# Designing a minibinder against Elf-5-like

The target is the ETS-related transcription factor Elf-5-like.

Target sequence: TSPTAVTHSIADDDSNCLKTSGVRSQDCPSHSRTSLQSSHLWEFVRDLLLSPEENCGILEWEDREQGIFRVVKSEALAKMWGQRKKNDRMTYEKLSRALRYYYKTGILERVDRRLVYKFGKNAHGWQEDKL

Starting binder: QELSAEERAAARRLFLKFFSKIENGDADDGDVRAFESLLSSDTAKLFAQFFAAELAGSSDDDDDDDDDD

Folding the sequences together gives this model.
């Protein structure tokens, strides 16, 4: 005999309610404006490394466990970032300057090899396996 | 000694604004020099603390900003 009379059904309070979405989910569409261009360059780099299908070989992990990666197609990286920021004149020279300022913040650590960088203590999310 | 809370908030906004121009490729040489001058000022020691926390803490914190504006 299966004990079906367990009384824990109060949890479905249908707050799910109304579904039709138009009501609730729409009230807060502001946070769904996905186009918030508020992401920072290091996050963009991290996300490319975590999404191989968008990366197209632009960045490669050199040592994933230590967070060391290499910029393989440097001008392509700069172009992709510039398009996201609506700046057709973005160059890797400018992008790399911004990356070097991250050394002061602990987001990146210096690596003594050209085009190679390492995520630092204050960079989060790069160790996750695809979230 | 330390800056007031309002002065720290203002410095944080200024650092983030200039660094945003640098990240976006919109900064010219003068903007970069202005940013590096800020890094040499009395507020520079706040840069690494505020900037790292802001960049690493993805919890929007205080996002509901848009509301009335």
């Amino acid at each position: 005999t299966s004990p079906t009379a367990v009384t824990h059904s109060i949890a479905d309070d249908d707050s799910n309610c109304l579904k039709t979405s138009g009501v609730r989910s729409q009230d807060c569409p502001s946070h769904s404006r996905t186009s918030l261009q508020s992401s920072h360059l290091w996050e963009f780099v991290r996300d490319l490394l975590l999404s191989p299908e968008e990366n197209c070989g632009i960045l490669e992990w050199e040592d994933r466990e230590q967070g060391i990666f290499r910029v393989v197609k440097s001008e392509a990286l700069a172009k992709m970032w510039g398009q996201r920021k609506k700046n057709d004149r973005m160059t890797y020279e400018k992008l790399s300057r911004a990356l070097r300022y991250y050394y002061k913040t602990g987001i990146l650590e210096r690596v003594d090899r050209r085009l190679v960088y390492k995520f630092g203590k204050n960079a989060h999310g790069w160790q996750e396996d695809k979230l | 000694q330390e800056l007031s809370a309002e002065e720290r908030a203002a410095a944080r906004r200024l650092f983030l604004k200039f660094f945003s121009k640098i990240e976006n490729g919109d900064a010219d040489d003068g903007d970069v020099r202005a940013f590096e001058s800020l890094l040499s000022s009395d507020t520079a020691k706040l840069f690494a603390q505020f900037f790292a926390a802001e960049l690493a803490g993805s919890s929007d914190d205080d996002d509901d900003d848009d509301d009335d504006d």

All structures and binding outcomes described here are computed predictions, not measurements.

## 1. E23A+V32D

What does E23A+V32D do to the starting binder? It makes a far poorer predicted binder, with no reliable placement on the target. In binder helix 1, E23 hydrogen-bonds to target H40, Y102 and the L41 backbone, which an alanine side chain cannot do. In helix 2, V32 rests against target R97, and aspartate puts a charge there. Losing the hydrogen bonds is a likely cause, but the replacements are not tested separately.

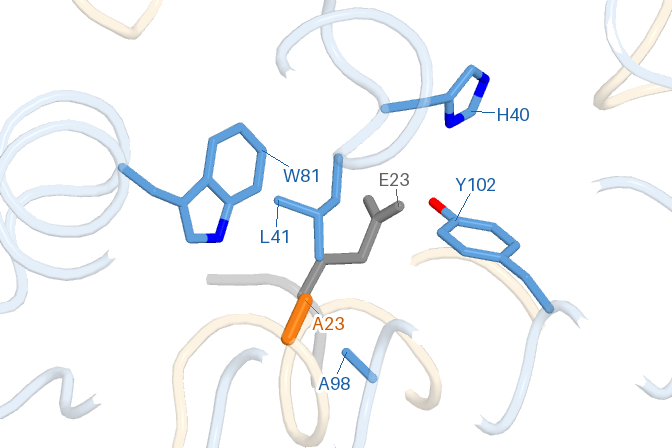
E23A is shown with the old side chain in gray, the new in orange, and target H40, L41, W81 and Y102 in blue. Here and below, any dashes link polar atoms that lie close in one sampled model; some don't hold up in repeat predictions, and the text doesn't count them.

## 2. I22W

How does the bulkier I22W fare in helix 1? It underperforms the parent sequence by a wide margin in silico. Isoleucine nestles against target A98 and Y101, whereas tryptophan yields no dependable complex, suggesting that its indole is too large for the space.

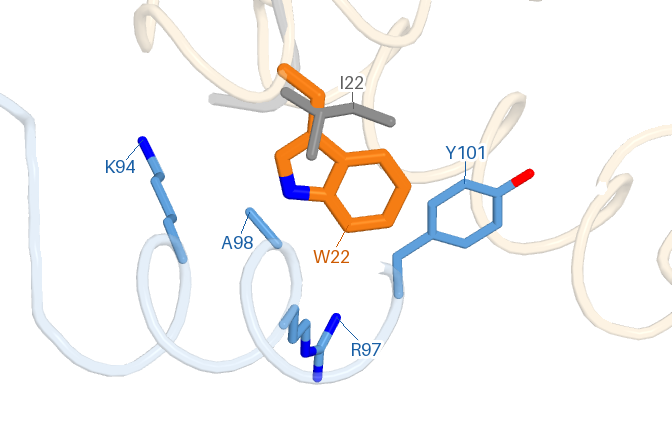
I22W is shown beside target K94, R97, A98 and Y101.

## 3. A48T

Does A48T in helix 3 make a difference? Predicted binding stays about the same. Alanine grazes target K104, and the small, polar threonine only brushes K104 and T105. Elsewhere, binder D26 loses its hydrogen bond to target N87, and binder V32 leaves target R97, at no evident cost.

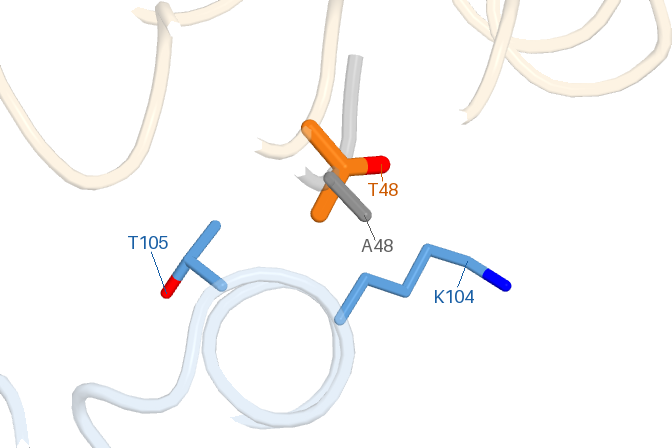
A48T appears near target K104 and T105, with the old binder overlaid on the new pose.

## 4. A48R+A52L+A56L

What if helix 3 takes longer side chains, as in A48R+A52L+A56L? The variant is on a par with the parent sequence in silico. Binder R48 now lies against target K104, L52 adds target I107 to the T105 and N122 that alanine already meets, and L56 settles onto target N122. More contact need not improve a prediction.

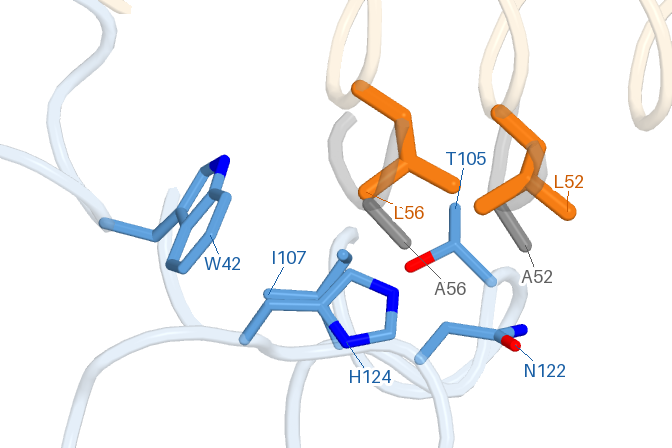
A52L+A56L is shown with target W42, T105, I107, N122 and H124.

## 5. A52L+A56L

And A52L+A56L without the arginine? Predicted binding is again essentially unchanged. Binder L52 still reaches the hydrophobic target I107 and binder F51 gains target Y101, but L56 only skims the surface. The arginine apparently makes little difference either way.

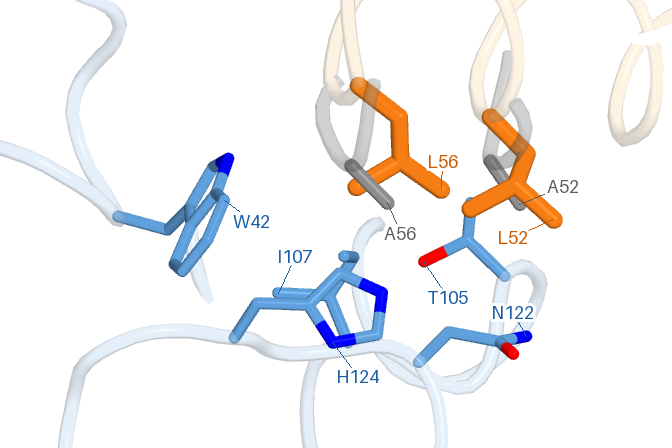
A52L+A56L is drawn alongside target T105, I107 and N122, with W42 and H124 nearby.

## 6. N24E+D66N

What follows from N24E+D66N? The variant is a comparable predicted binder. At the end of binder helix 1, glutamate keeps asparagine's contact with target K85 and its backbone hydrogen bond to target N87, but forms no salt bridge with the lysine. Position 66, in the binder's acidic tail, has no lasting contact either way.

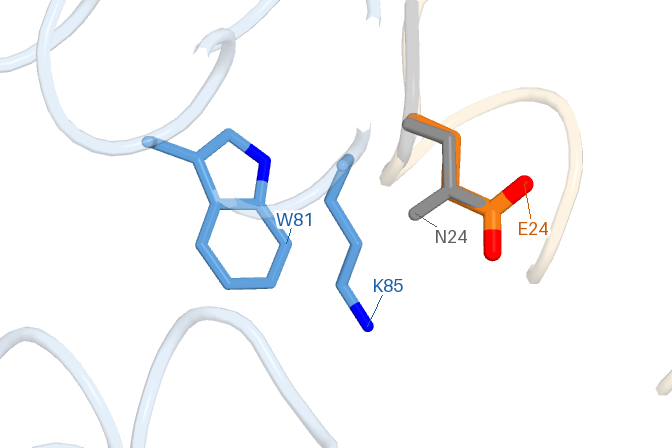
N24E is shown beside target W81 and K85.

## 7. N24Q+A56L

Does N24Q+A56L behave differently? It too roughly matches the parent sequence in silico. Glutamine preserves the contacts with target K85 and N87, while binder position 56 goes from a faint touch to no steady contact. Position 24 may be tolerant because its hydrogen bond uses the backbone.

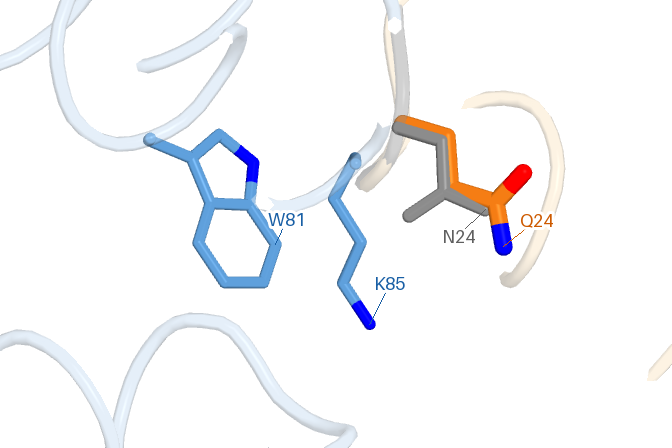
N24Q appears next to target W81 and K85.

## 8. G25Q

What happens when G25Q adds a side chain to the loop after helix 1? The result is a much poorer predicted binder. Glycine's backbone hydrogen-bonds to target N87 and K94, and with glutamine no convincing bound arrangement emerges. This close approach may leave no room for a side chain.

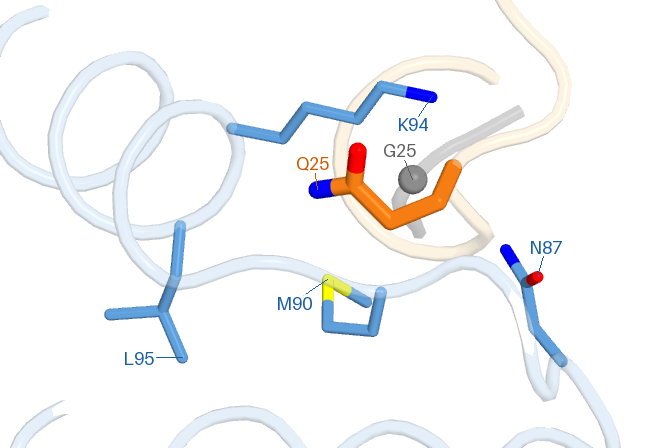
G25Q is shown among target N87, M90, K94 and L95.

## 9. G25L

How does the hydrophobic G25L compare with the parent sequence? It underperforms severely in silico and cannot be placed with confidence. Since polar and nonpolar replacements both fail, the loop's bonds to target N87 and K94 probably depend on glycine's small size or unusual backbone angles.

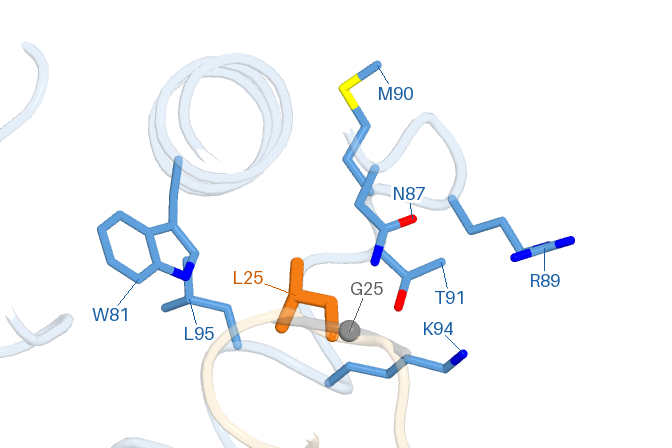
G25L is shown amid target residues including N87, M90, K94 and L95.

## 10. A48W

What does a large ring do in A48W? Predicted binding hardly moves. Tryptophan leans on target K104 and T105, where alanine only grazes K104, but binder F51 loses its contact with T105. The gain and loss may cancel.

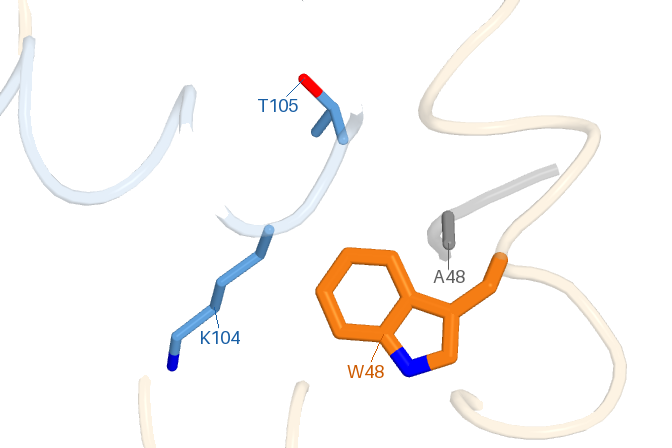
A48W appears by target K104 and T105, with the old binder overlaid on the new pose.

## 11. G25Q+V32Q+A52V

How does the combination G25Q+V32Q+A52V fare? It is a far poorer predicted binder, with no trustworthy pose. In the parent sequence, G25 bonds to target N87 and K94, V32 meets target R97, and A52 meets target T105 and N122. G25Q alone has a similar effect, so this says little about the other replacements.

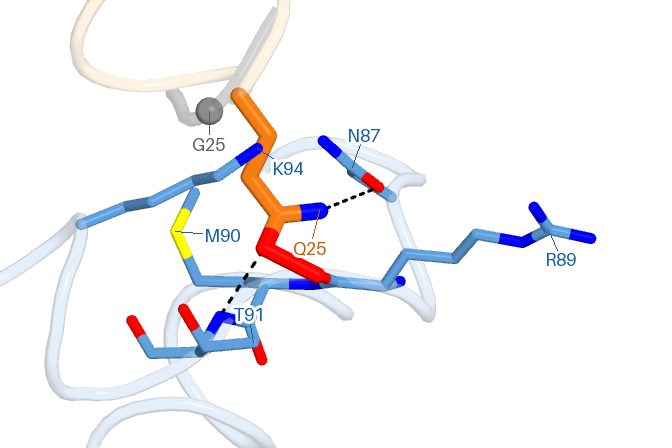
G25Q is drawn with target N87, R89, M90, T91 and K94.

## 12. A48I

What about the branched side chain of A48I? It outperforms the starting binder in silico and becomes the parent sequence. Isoleucine, like alanine, only grazes target K104. Elsewhere, binder F18 gains target Y101 and binder I22 gains target R97, while binder residues 23 to 25 give up some interactions with target L41, K85 and K94. These shifts do not clearly explain the improvement.

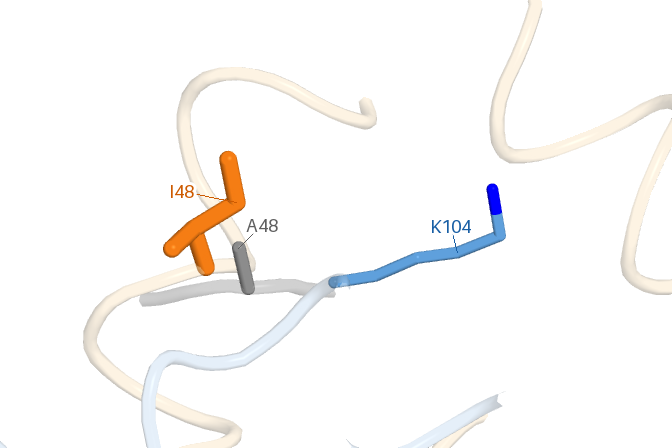
A48I is shown beside target K104.

## 13. I22G+E23M+N24E

What does I22G+E23M+N24E do at the end of helix 1? It gives a much poorer predicted binder with no reliable placement. Glycine removes the side chain lying against target R97, A98 and Y101, and methionine cannot reproduce glutamate's hydrogen bonds to target H40 and Y102. N24E is tolerated in variant 6, so the other two replacements are the likelier causes.

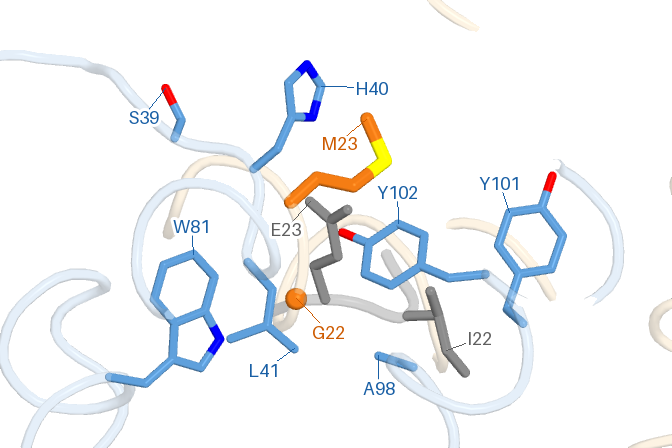
I22G+E23M is shown with target H40, L41, W81, A98, Y101 and Y102.

## 14. A52L

Does A52L matter on its own? The variant is level with the parent sequence in silico. Here leucine meets only target N122, just as alanine does, so its extra hydrophobic surface finds no new partner.

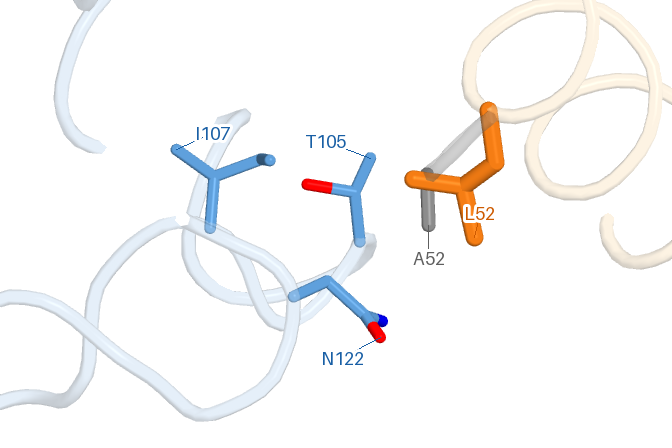
A52L appears near target T105, I107 and N122.

## 15. F51P

How does helix 3 respond to F51P? The variant underperforms in silico. Binder F51 has no persistent target contact in the current parent sequence, and proline only brushes target N122. The cost may lie within the binder, since proline lacks the backbone amide hydrogen that helps hold a helix together.

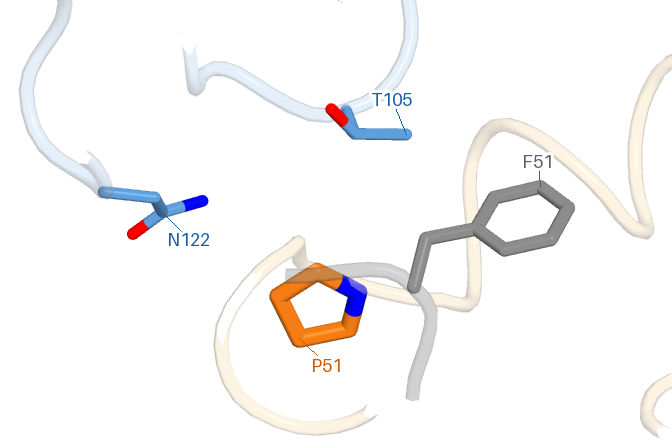
F51P is shown with target T105 and N122.

## 16. V32Y+F51L+A52L

What comes of V32Y+F51L+A52L? It is a better predicted binder, and all three replacements join A48I in the parent sequence. Binder Y32 lies against target R97, which valine only skims at this stage. Binder L51 gains target T105, and L52 reaches target T105 and I107 as well as N122. Fuller packing from both helices plausibly helps, but no single replacement can take the credit, and A52L alone is neutral.

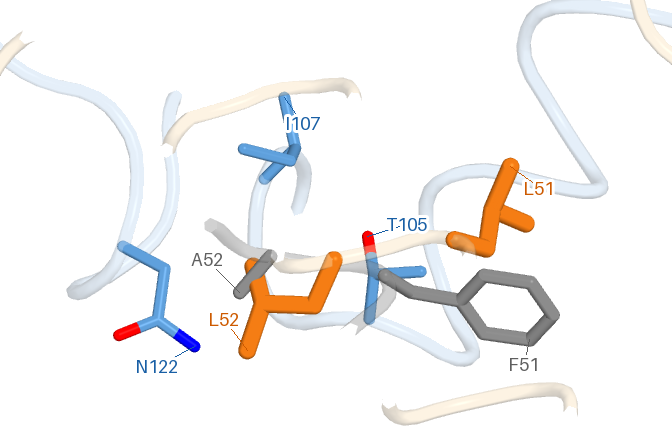
F51L+A52L is shown beside target T105, I107 and N122.

## 17. F18R+N24A

What is the effect of F18R+N24A in helix 1? The variant outperforms the parent sequence in silico, and both replacements are carried forward. Binder position 18 has no steady target contact before or after, and A24 retains the contact with target K85 and the backbone bond to N87. Binder F19 regains target Y101. Alanine's helix preference or a more polar surface at 18 could contribute, but the contacts do not settle the cause.

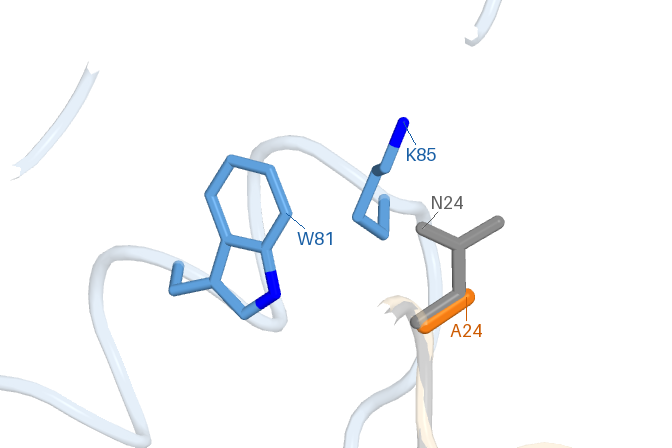
N24A is drawn with target W81 and K85.

## 18. L38Y+D67E

Does L38Y+D67E shift the prediction? Modelled binding stays much the same. Neither binder position, 38 in helix 2 or 67 in the tail, steadily engages the target before or after, which probably explains the indifference.

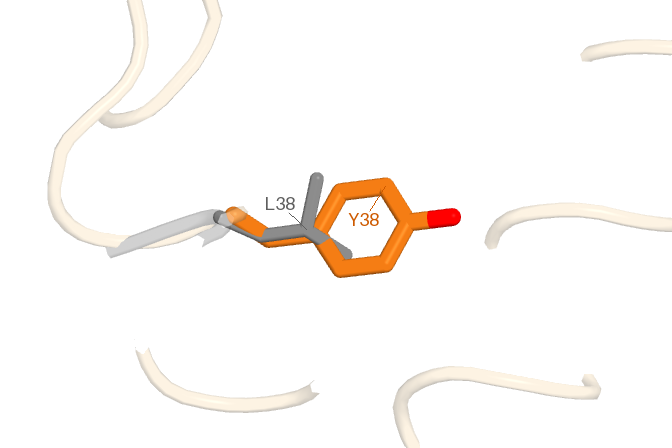
L38Y is shown with no target residue close enough to draw.

## 19. K45A+E54Y+A56L

What does K45A+E54Y+A56L do along helix 3? It gives a comparable predicted binder and is not kept. Tyrosine at 54 loses glutamate's side-chain hydrogen bond to target H40 but retains the packing and backbone bond, so the lost bond seems dispensable. Binder position 45 stays out of the interface, and 56 remains at its fringe.

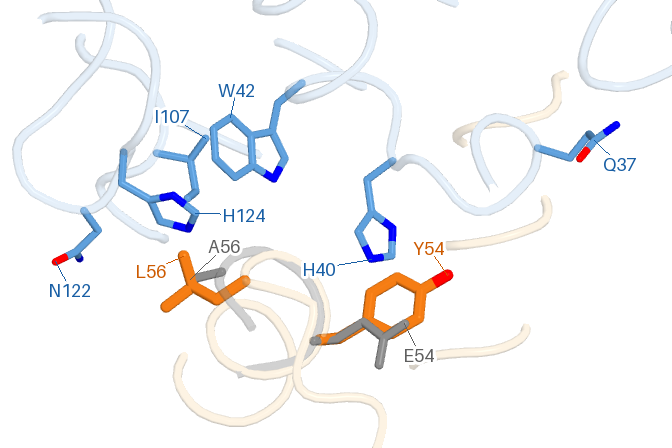
E54Y+A56L is shown with target H40, W42, I107, N122 and H124.

## What the predictions favor

The best design carries F18R+N24A+V32Y+A48I+F51L+A52L. It is a far better predicted binder than the start, with a confidently modelled interface.

Final binder: QELSAEERAAARRLFLKRFSKIEAGDADDGDYRAFESLLSSDTAKLFIQFLLAELAGSSDDDDDDDDDD

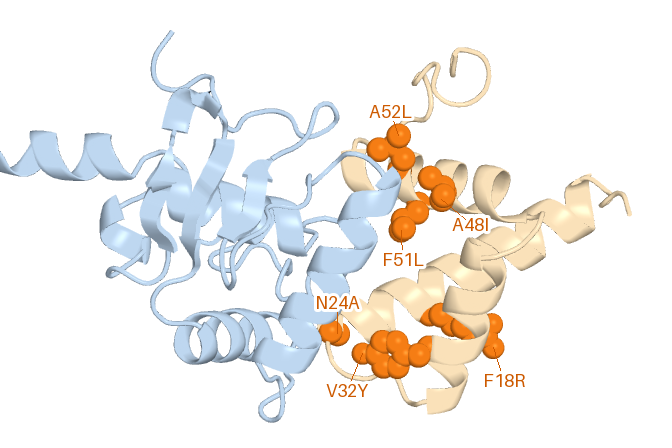
The final complex shows the target in pale blue, the binder in pale orange, and side chains that differ from the start as orange spheres.

The predictions favor keeping the end of binder helix 1 and its loop closely fitted: a medium-sized hydrophobic I22 against target A98 and Y101, E23 hydrogen-bonding to target H40, L41 and Y102, and glycine at 25 beside target N87 and K94. Position 24 accepts several side chains, including alanine.

Binder F19, F35, E36 and L39 surround target Y101, E36 also forms a salt bridge with target R97, and binder L55 covers target H40, W42, Y102 and I107. These positions are never varied, so their importance is inferred from the structure.

At binder position 48, the predictions favor isoleucine over alanine, threonine or tryptophan. They also favor Y32 on target R97 in combination with leucines at 51 and 52 over the target's T105, I107 and N122 patch. They disfavor tryptophan at 22, glutamine or leucine at 25, proline at 51, and combinations that remove E23. Adding bulk at 56 or altering the acidic tail brings no predicted gain in the variants tried.